# Fitting a nanobody to an acidic ferredoxin surface

How does a binder grip a surface where carboxylates lie beside nonpolar side chains? Charged groups give up water reluctantly, while nonpolar ones need a close fit. Such a site occurs on our target, the ferredoxin subunit of a 3-phenylpropionate/cinnamic acid dioxygenase from Planctomycetota. Every structure and binding effect here is computed, and none is measured.

Target: MEGYELVAKESEFEQDGRKEVIVDDVPVLLIKQDGKYYAIEDVCSHDGQPLTDGPIENCQITCPRHGAKFDLATGAALCMPATEGIPTYDIKIEAGEIWLCEN

Starting nanobody: QVQLQESGGGLVQAGGSLRLSCKASGITFSSYLSTWYRQAPGKERELVALITSSGRTRTVDSVKGRFTISRDNVQNTVYLEMNNLKPEDTAVYYCNAWLVLINLRYWGQGTQVTVSS

Computed backbone of the complex, before any changes:
Amino acid sequence: MEGYELVAKESEFEQDGRKEVIVDDVPVLLIKQDGKYYAIEDVCSHDGQPLTDGPIENCQITCPRHGAKFDLATGAALCMPATEGIPTYDIKIEAGEIWLCEN
Amino acid sequence: QVQLQESGGGLVQAGGSLRLSCKASGITFSSYLSTWYRQAPGKERELVALITSSGRTRTVDSVKGRFTISRDNVQNTVYLEMNNLKPEDTAVYYCNAWLVLINLRYWGQGTQVTVSS
């Protein structure tokens, strides 16, 4: 796939969960929630630290250090202290393989 | 020992331009995710721009079209070209190098940029 990188297999996500992956040397958090996949750049727009361990509730991830919340589908910042959203990645699933492309 | 040294900051009038430099020793920038951050007085540090090891760049919306990040692998230096500067860009600008696989980060000491109206 042009512009897409292979990051995981669907067999790694038999249940909902998350996986740290790398796309073009950028940390990306791949999330399966309620049967749907999301991929966000794992660099908090507020402090530049990972979101990896942040709680996920209602399709939102919360930065564990400052409580900034981001929408998983859009990357939008939902509350202070974050004012900038985070990038999301396009996801394609083909033959049991999960591929990501920068939006 | 690893050192990142920013330079190129200063006082400039609104609408002006500056080029920030971050020279590395002890690491090779082309193996790292390199980032510029800034911190205005009384505010939290925020992302400005990044350049990947492959050379792909990203800038945040507030500076898009005005700021450009680049890297010179021969000089082992990362740059931030800042054009059409606004008073809102006033901050200390920090260079960061991040080896993502092992979560290893290095920070520079920062350089002050002050934009007068």

Residues are numbered sequentially along each chain, not by an antibody scheme. Each step alters the baseline, the best design so far, and every replacement is in the binder.

## 1. Ser53Thr

The starting design has no reliable placement on the target, so Ser53 in CDR2 has no known partner. If the binder carried Ser53Thr, would binding get stronger? No, it is predicted to stay about the same. The placement remains uncertain, and the baseline stands.

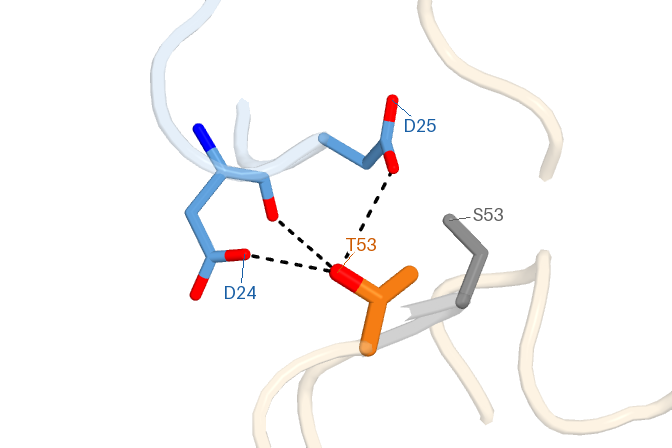
Ser53Thr near target Asp24 and Asp25, with the old side chain gray, the new one orange and target residues blue. Here and below, any dashes link polar atoms that lie close in one sampled model; the description keeps to bonds found in a majority of the models.

## 2. Arg58Trp

Arg58, also in CDR2, likewise has no assignable contacts. Would Arg58Trp be a step backward? Yes, predicted binding worsens. Losing a positive charge may hurt against an acidic target, but neither design docks convincingly enough to tell.

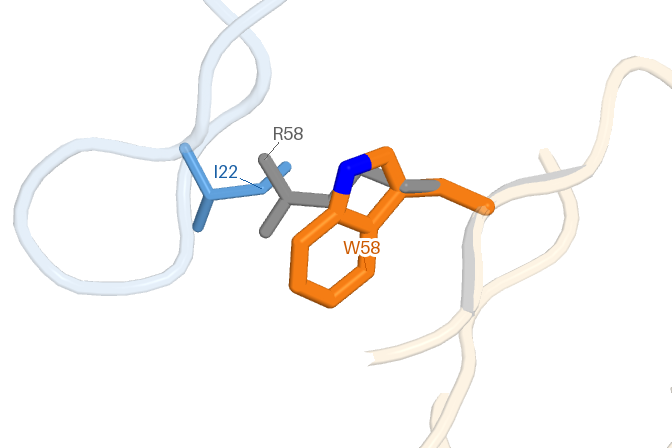
Arg58Trp with target Ile22, the old binder laid onto the new pose.

## 3. Arg105Gln

Arg105 in CDR3 has no established partner either. Is Arg105Gln tolerated without loss of affinity? Yes, and predicted affinity even improves, making this the baseline. A credible complex emerges, with Gln105 hydrogen-bonded to target Gln49. A shorter, neutral amide may suit that uncharged neighbor better.

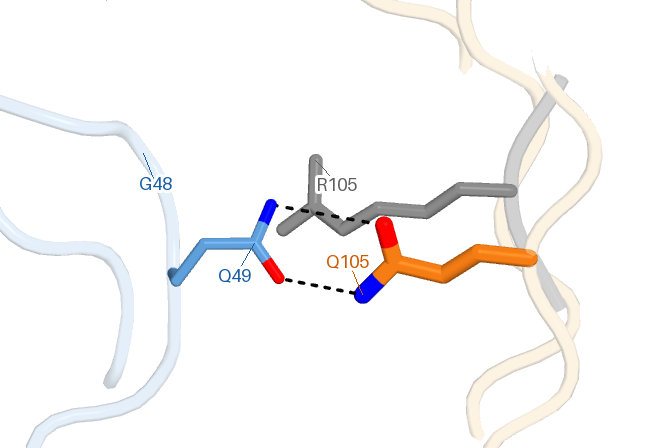
Arg105Gln with target Gly48 and Gln49.

## 4. Leu33Tyr, Ser54Tyr, Arg58Tyr and Trp98Tyr

Leu33 in CDR1 grazes target Asp25, Val26 and Pro27, while Ser54 in CDR2 hydrogen-bonds to Asp24. Arg58 forms a salt bridge with target Glu41, and Trp98 in CDR3 rests on Pro27 and Pro50. Forgive the basic question, but what does putting tyrosine at all four positions do to affinity? The prediction is a sharp drop, with no dependable docking left. Crowding and the lost salt bridge are plausible causes, but no replacement can be singled out.

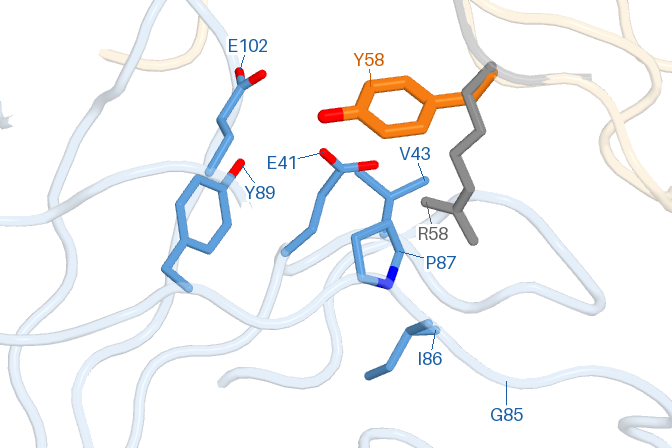
Arg58Tyr, laid onto the earlier design's pose, with target residues including Glu41, Val43 and Pro87.

## 5. Ser31His and Leu101Lys

Ser31 in CDR1 brushes target Asp25, and Leu101 in CDR3 lies against Ile22. Could Ser31His with Leu101Lys weaken the interaction? Unlikely; the pair is predicted to strengthen it and joins the baseline. Both contacts persist, and Leu33 settles onto target Pro27. Lysine may offer helpful charge while its carbon chain still covers Ile22, though the credit cannot be divided.

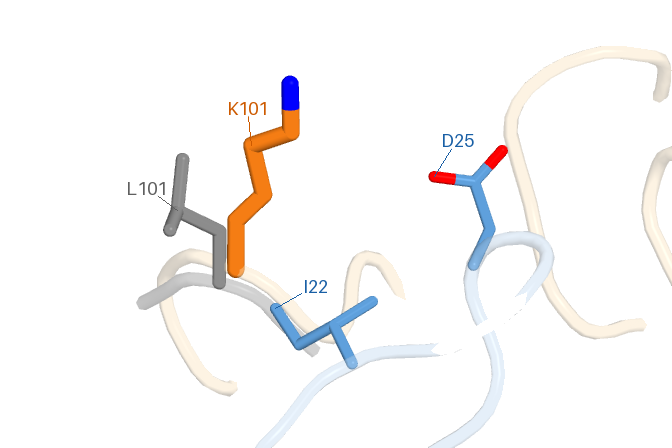
Leu101Lys with target Ile22 and Asp25.

## 6. Leu33Val

Leu33 now sits against target Pro27. Would Leu33Val make binding stronger? No, predicted binding weakens greatly, and the placement becomes uncertain. Valine is also nonpolar, but it is shorter and branches next to the backbone, so leucine's particular shape probably matters.

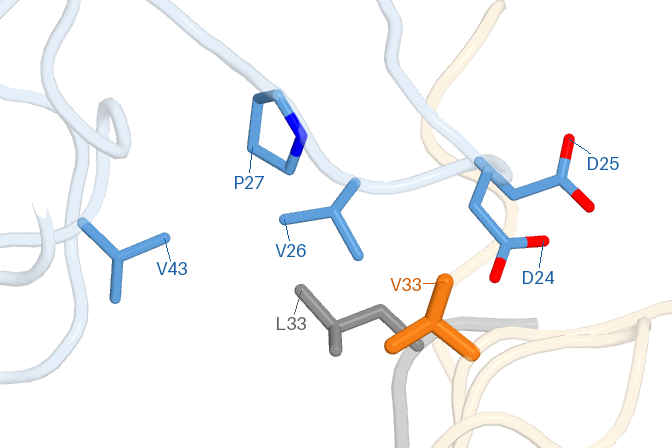
Leu33Val with target residues including Val26, Pro27 and Val43.

## 7. Ser54Arg

Ser54 donates a hydrogen bond to target Asp24. Would Ser54Arg set the binder back? No, it is a predicted step forward and becomes the baseline. Arg54 lies along Asp24 and forms a salt bridge with it. Complementary charge apparently outweighs the loss of Gln105's bond to target Gln49.

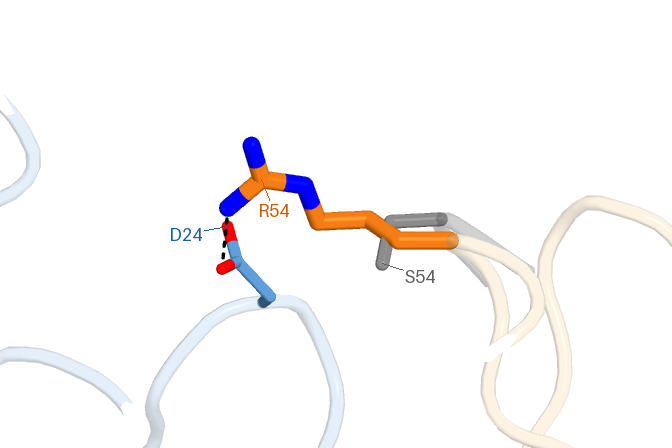
Ser54Arg with target Asp24.

## 8. Val100Ala

Val100 in CDR3 contacts target Ile22, Asp25 and Pro27. Is Val100Ala tolerated? Yes, with predicted affinity about unchanged, so the baseline keeps valine. Alanine gives up Asp25, but Trp98 gains target Val43 and Gln105 regains its bond to Gln49. These shifts may cancel out.

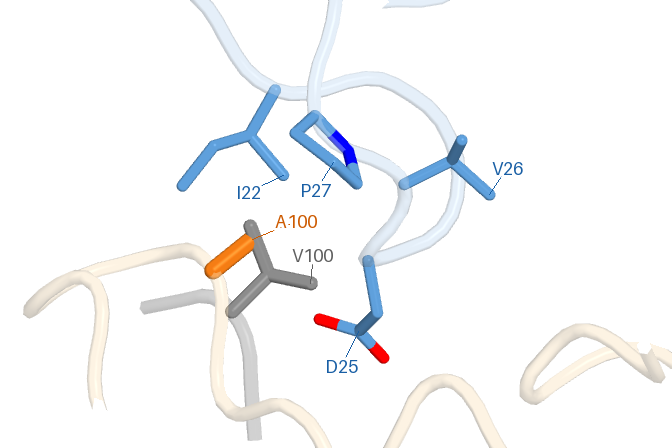
Val100Ala with target Ile22, Asp25, Val26 and Pro27.

## 9. Leu50Ile, Ser53Tyr, Arg54Glu and Arg58Ser

In CDR2, Leu50 skims target Glu41 and Val43, and Ser53 hydrogen-bonds to Asp25 and the Asp24 backbone. Arg54 and Arg58 pair with target Asp24 and Glu41. What do these four replacements do to affinity? They reduce it severely in the prediction, leaving no trustworthy complex. Removing both salt bridges while adding negative charge is a likely contributor.

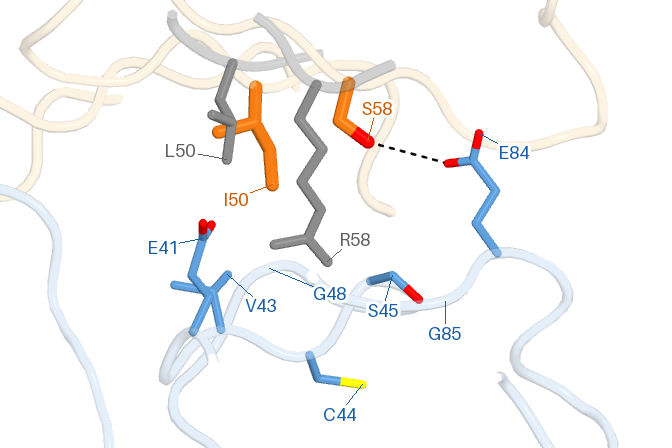
Arg58Ser and Leu50Ile with target residues including Glu41, Val43 and Ser45.

## 10. Leu33Arg, Arg54Ser, Val100Ile and Gln105Asn

Leu33 and Val100 both lean on target Pro27, Arg54 pairs with Asp24, and Gln105 just reaches Gln49. Could these replacements together weaken the interaction? Yes, a large loss is predicted, and the docking becomes unreliable. Steps 6 and 7 make positions 33 and 54 suspects, without settling the blame.

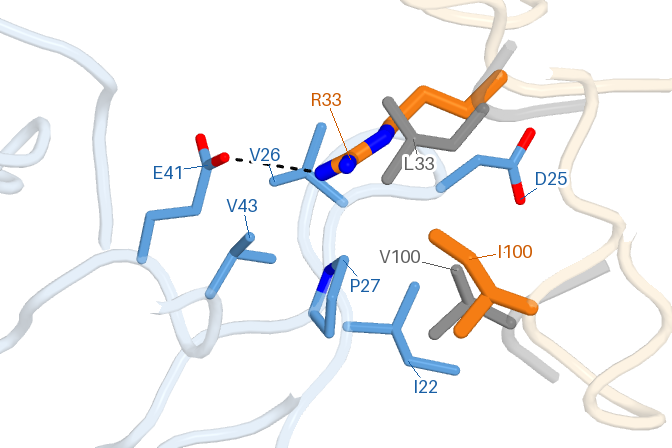
Val100Ile and Leu33Arg with target residues including Ile22, Pro27 and Glu41.

## 11. Ser30Val

Ser30 in CDR1 makes no lasting contact with the target. If the binder carried Ser30Val, would it bind more strongly? No, binding is expected to stay similar. Valine finds no partner either, and the baseline stands.

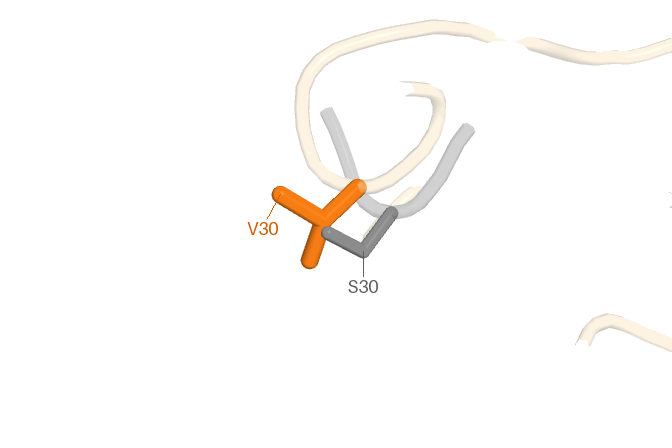
Ser30Val, with no target residue close enough to draw.

## 12. Ser30Val, Ser34Met, Thr52Ile and Val100Ala

Ser30 and Ser34 in CDR1 lack steady partners. Thr52 in CDR2 rests on target Val26, and Val100 on Ile22, Asp25 and Pro27. Would this combination be a step backward? No, predicted binding improves, and all four enter the baseline.

Ile52 offers Val26 a wholly nonpolar surface, Ala100 keeps only Pro27, Val30 grazes Asp25, and Met34 has no steady contact. His31 now hydrogen-bonds to target Asp25, and framework Tyr37 to the Asp47 backbone, while Leu33 leaves Pro27. The binder may have reseated slightly. Ser30Val and Val100Ala were each neutral alone, so the gain may come from the other two or from the combination.

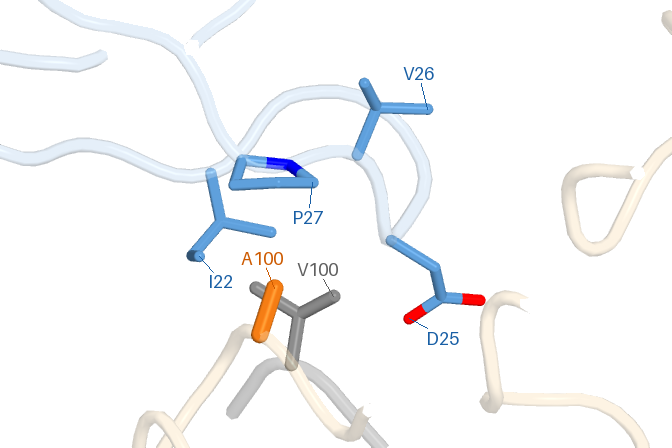
Val100Ala with target Ile22, Asp25, Val26 and Pro27.

## 13. His31Leu

His31 presses against target Asp25 and hydrogen-bonds to it. Is His31Leu tolerated? No, much of the predicted affinity is lost. Leucine hardly reaches Asp25, and Ser53 loses its bond to that residue too. The carboxylate probably wants a hydrogen-bond donor here, which leucine's side chain lacks.

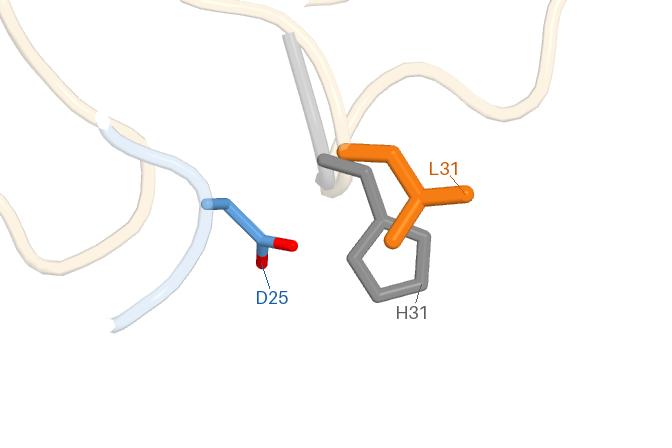
His31Leu with target Asp25.

## 14. His31Ser and Ala100Val

His31 holds target Asp25, and Ala100 touches Pro27. What does restoring serine and valine do to affinity? It lowers the predicted value steeply. Val100 recovers Ile22 and Asp25, but Ser31 only brushes Asp25, and Tyr37 loses its bond to the target's Asp47 backbone. Serine may be too short to stand in for histidine, though valine could share the blame.

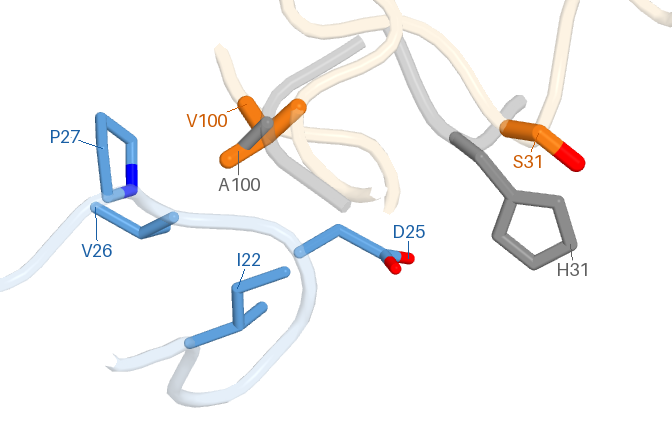
Ala100Val and His31Ser with target Ile22, Asp25, Val26 and Pro27.

## 15. Ser53Thr

Ser53 hydrogen-bonds to target Asp25 and the Asp24 backbone. Could Ser53Thr weaken the interaction in this setting? Unlikely; predicted binding stays similar, and serine remains. Threonine keeps the backbone bond and still lies against Asp25, so the lost hydrogen bond to Asp25 seems dispensable.

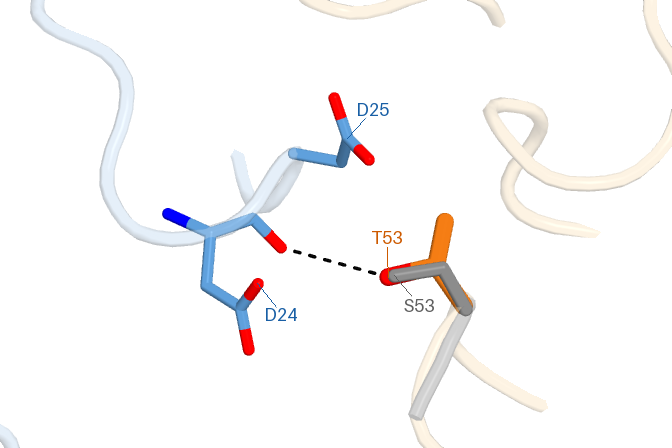
Ser53Thr with target Asp24 and Asp25.

## 16. Ala100Pro

Ala100 sits on target Pro27. Would Ala100Pro strengthen binding? No, the prediction hardly moves, and alanine stays. Proline makes the same contact, suggesting that either compact nonpolar residue serves.

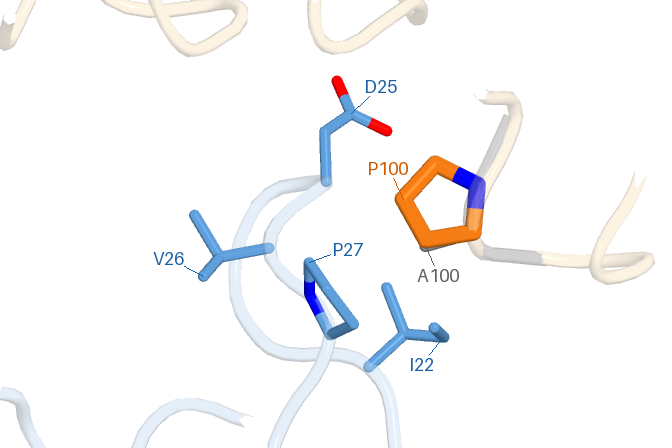
Ala100Pro with target Ile22, Asp25, Val26 and Pro27.

## 17. Arg54Glu

Arg54 now forms salt bridges with target Asp24 and Glu102. Would Arg54Glu be a step backward? Yes, predicted binding worsens. Glu54 keeps no steady contact, probably because those carboxylates repel it. The binder's Ser53 and Arg58 also lose hydrogen bonds, although Arg56 gains one to target Tyr89.

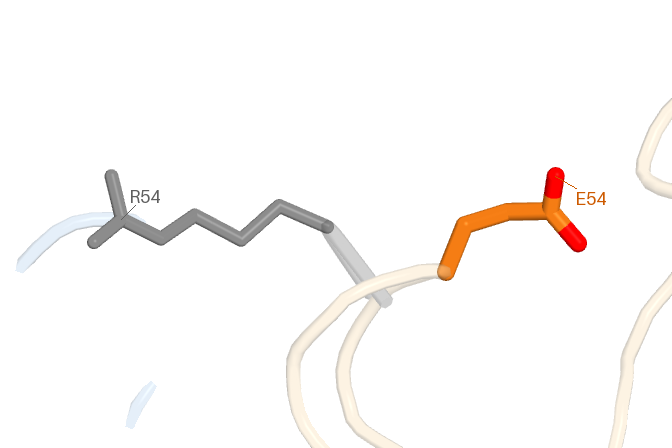
Arg54Glu, with the old binder laid onto the new pose and no target residue close enough to draw.

## What this target wants

The best design comes from step 12 and is predicted to bind far better than the start, with a confidently modelled interface. It carries Ser30Val, Ser31His, Ser34Met, Thr52Ile, Ser54Arg, Val100Ala, Leu101Lys and Arg105Gln.

Final nanobody: QVQLQESGGGLVQAGGSLRLSCKASGITFVHYLMTWYRQAPGKERELVALIISRGRTRTVDSVKGRFTISRDNVQNTVYLEMNNLKPEDTAVYYCNAWLAKINLQYWGQGTQVTVSS

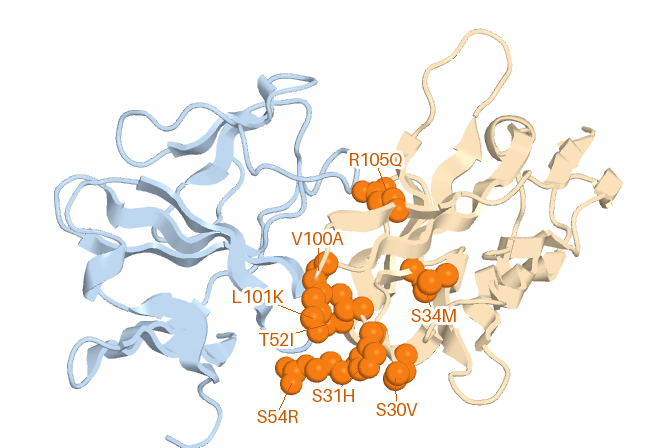
The final complex, with the target pale blue, the binder pale orange and side chains that differ from the start as orange spheres.

The predictions favor positive charge along CDR2, where Arg54 meets target Asp24 and Glu102, Arg56 meets Glu41 and Glu102, and Arg58 meets Glu41. At target Asp25 they favor His31, a donor with enough reach, supported by serine or threonine at binder position 53.

The modelled nonpolar contacts place Ile52 on target Val26, Trp98 on Pro27, Val43 and Pro50, and alanine or proline at position 100 on Pro27. Glutamine is preferred to arginine at 105, facing target Gln49. The framework also takes part, though it is never varied: Tyr37 and Leu47 cover the target loop around Asp47, and Lys64 pairs with Glu84.

The predictions argue against glutamate at binder position 54, leucine at 31, tryptophan at 58 and replacing Leu33. Overall, they favor donors and positive charges opposite the carboxylates, with closely fitted nonpolar side chains between them.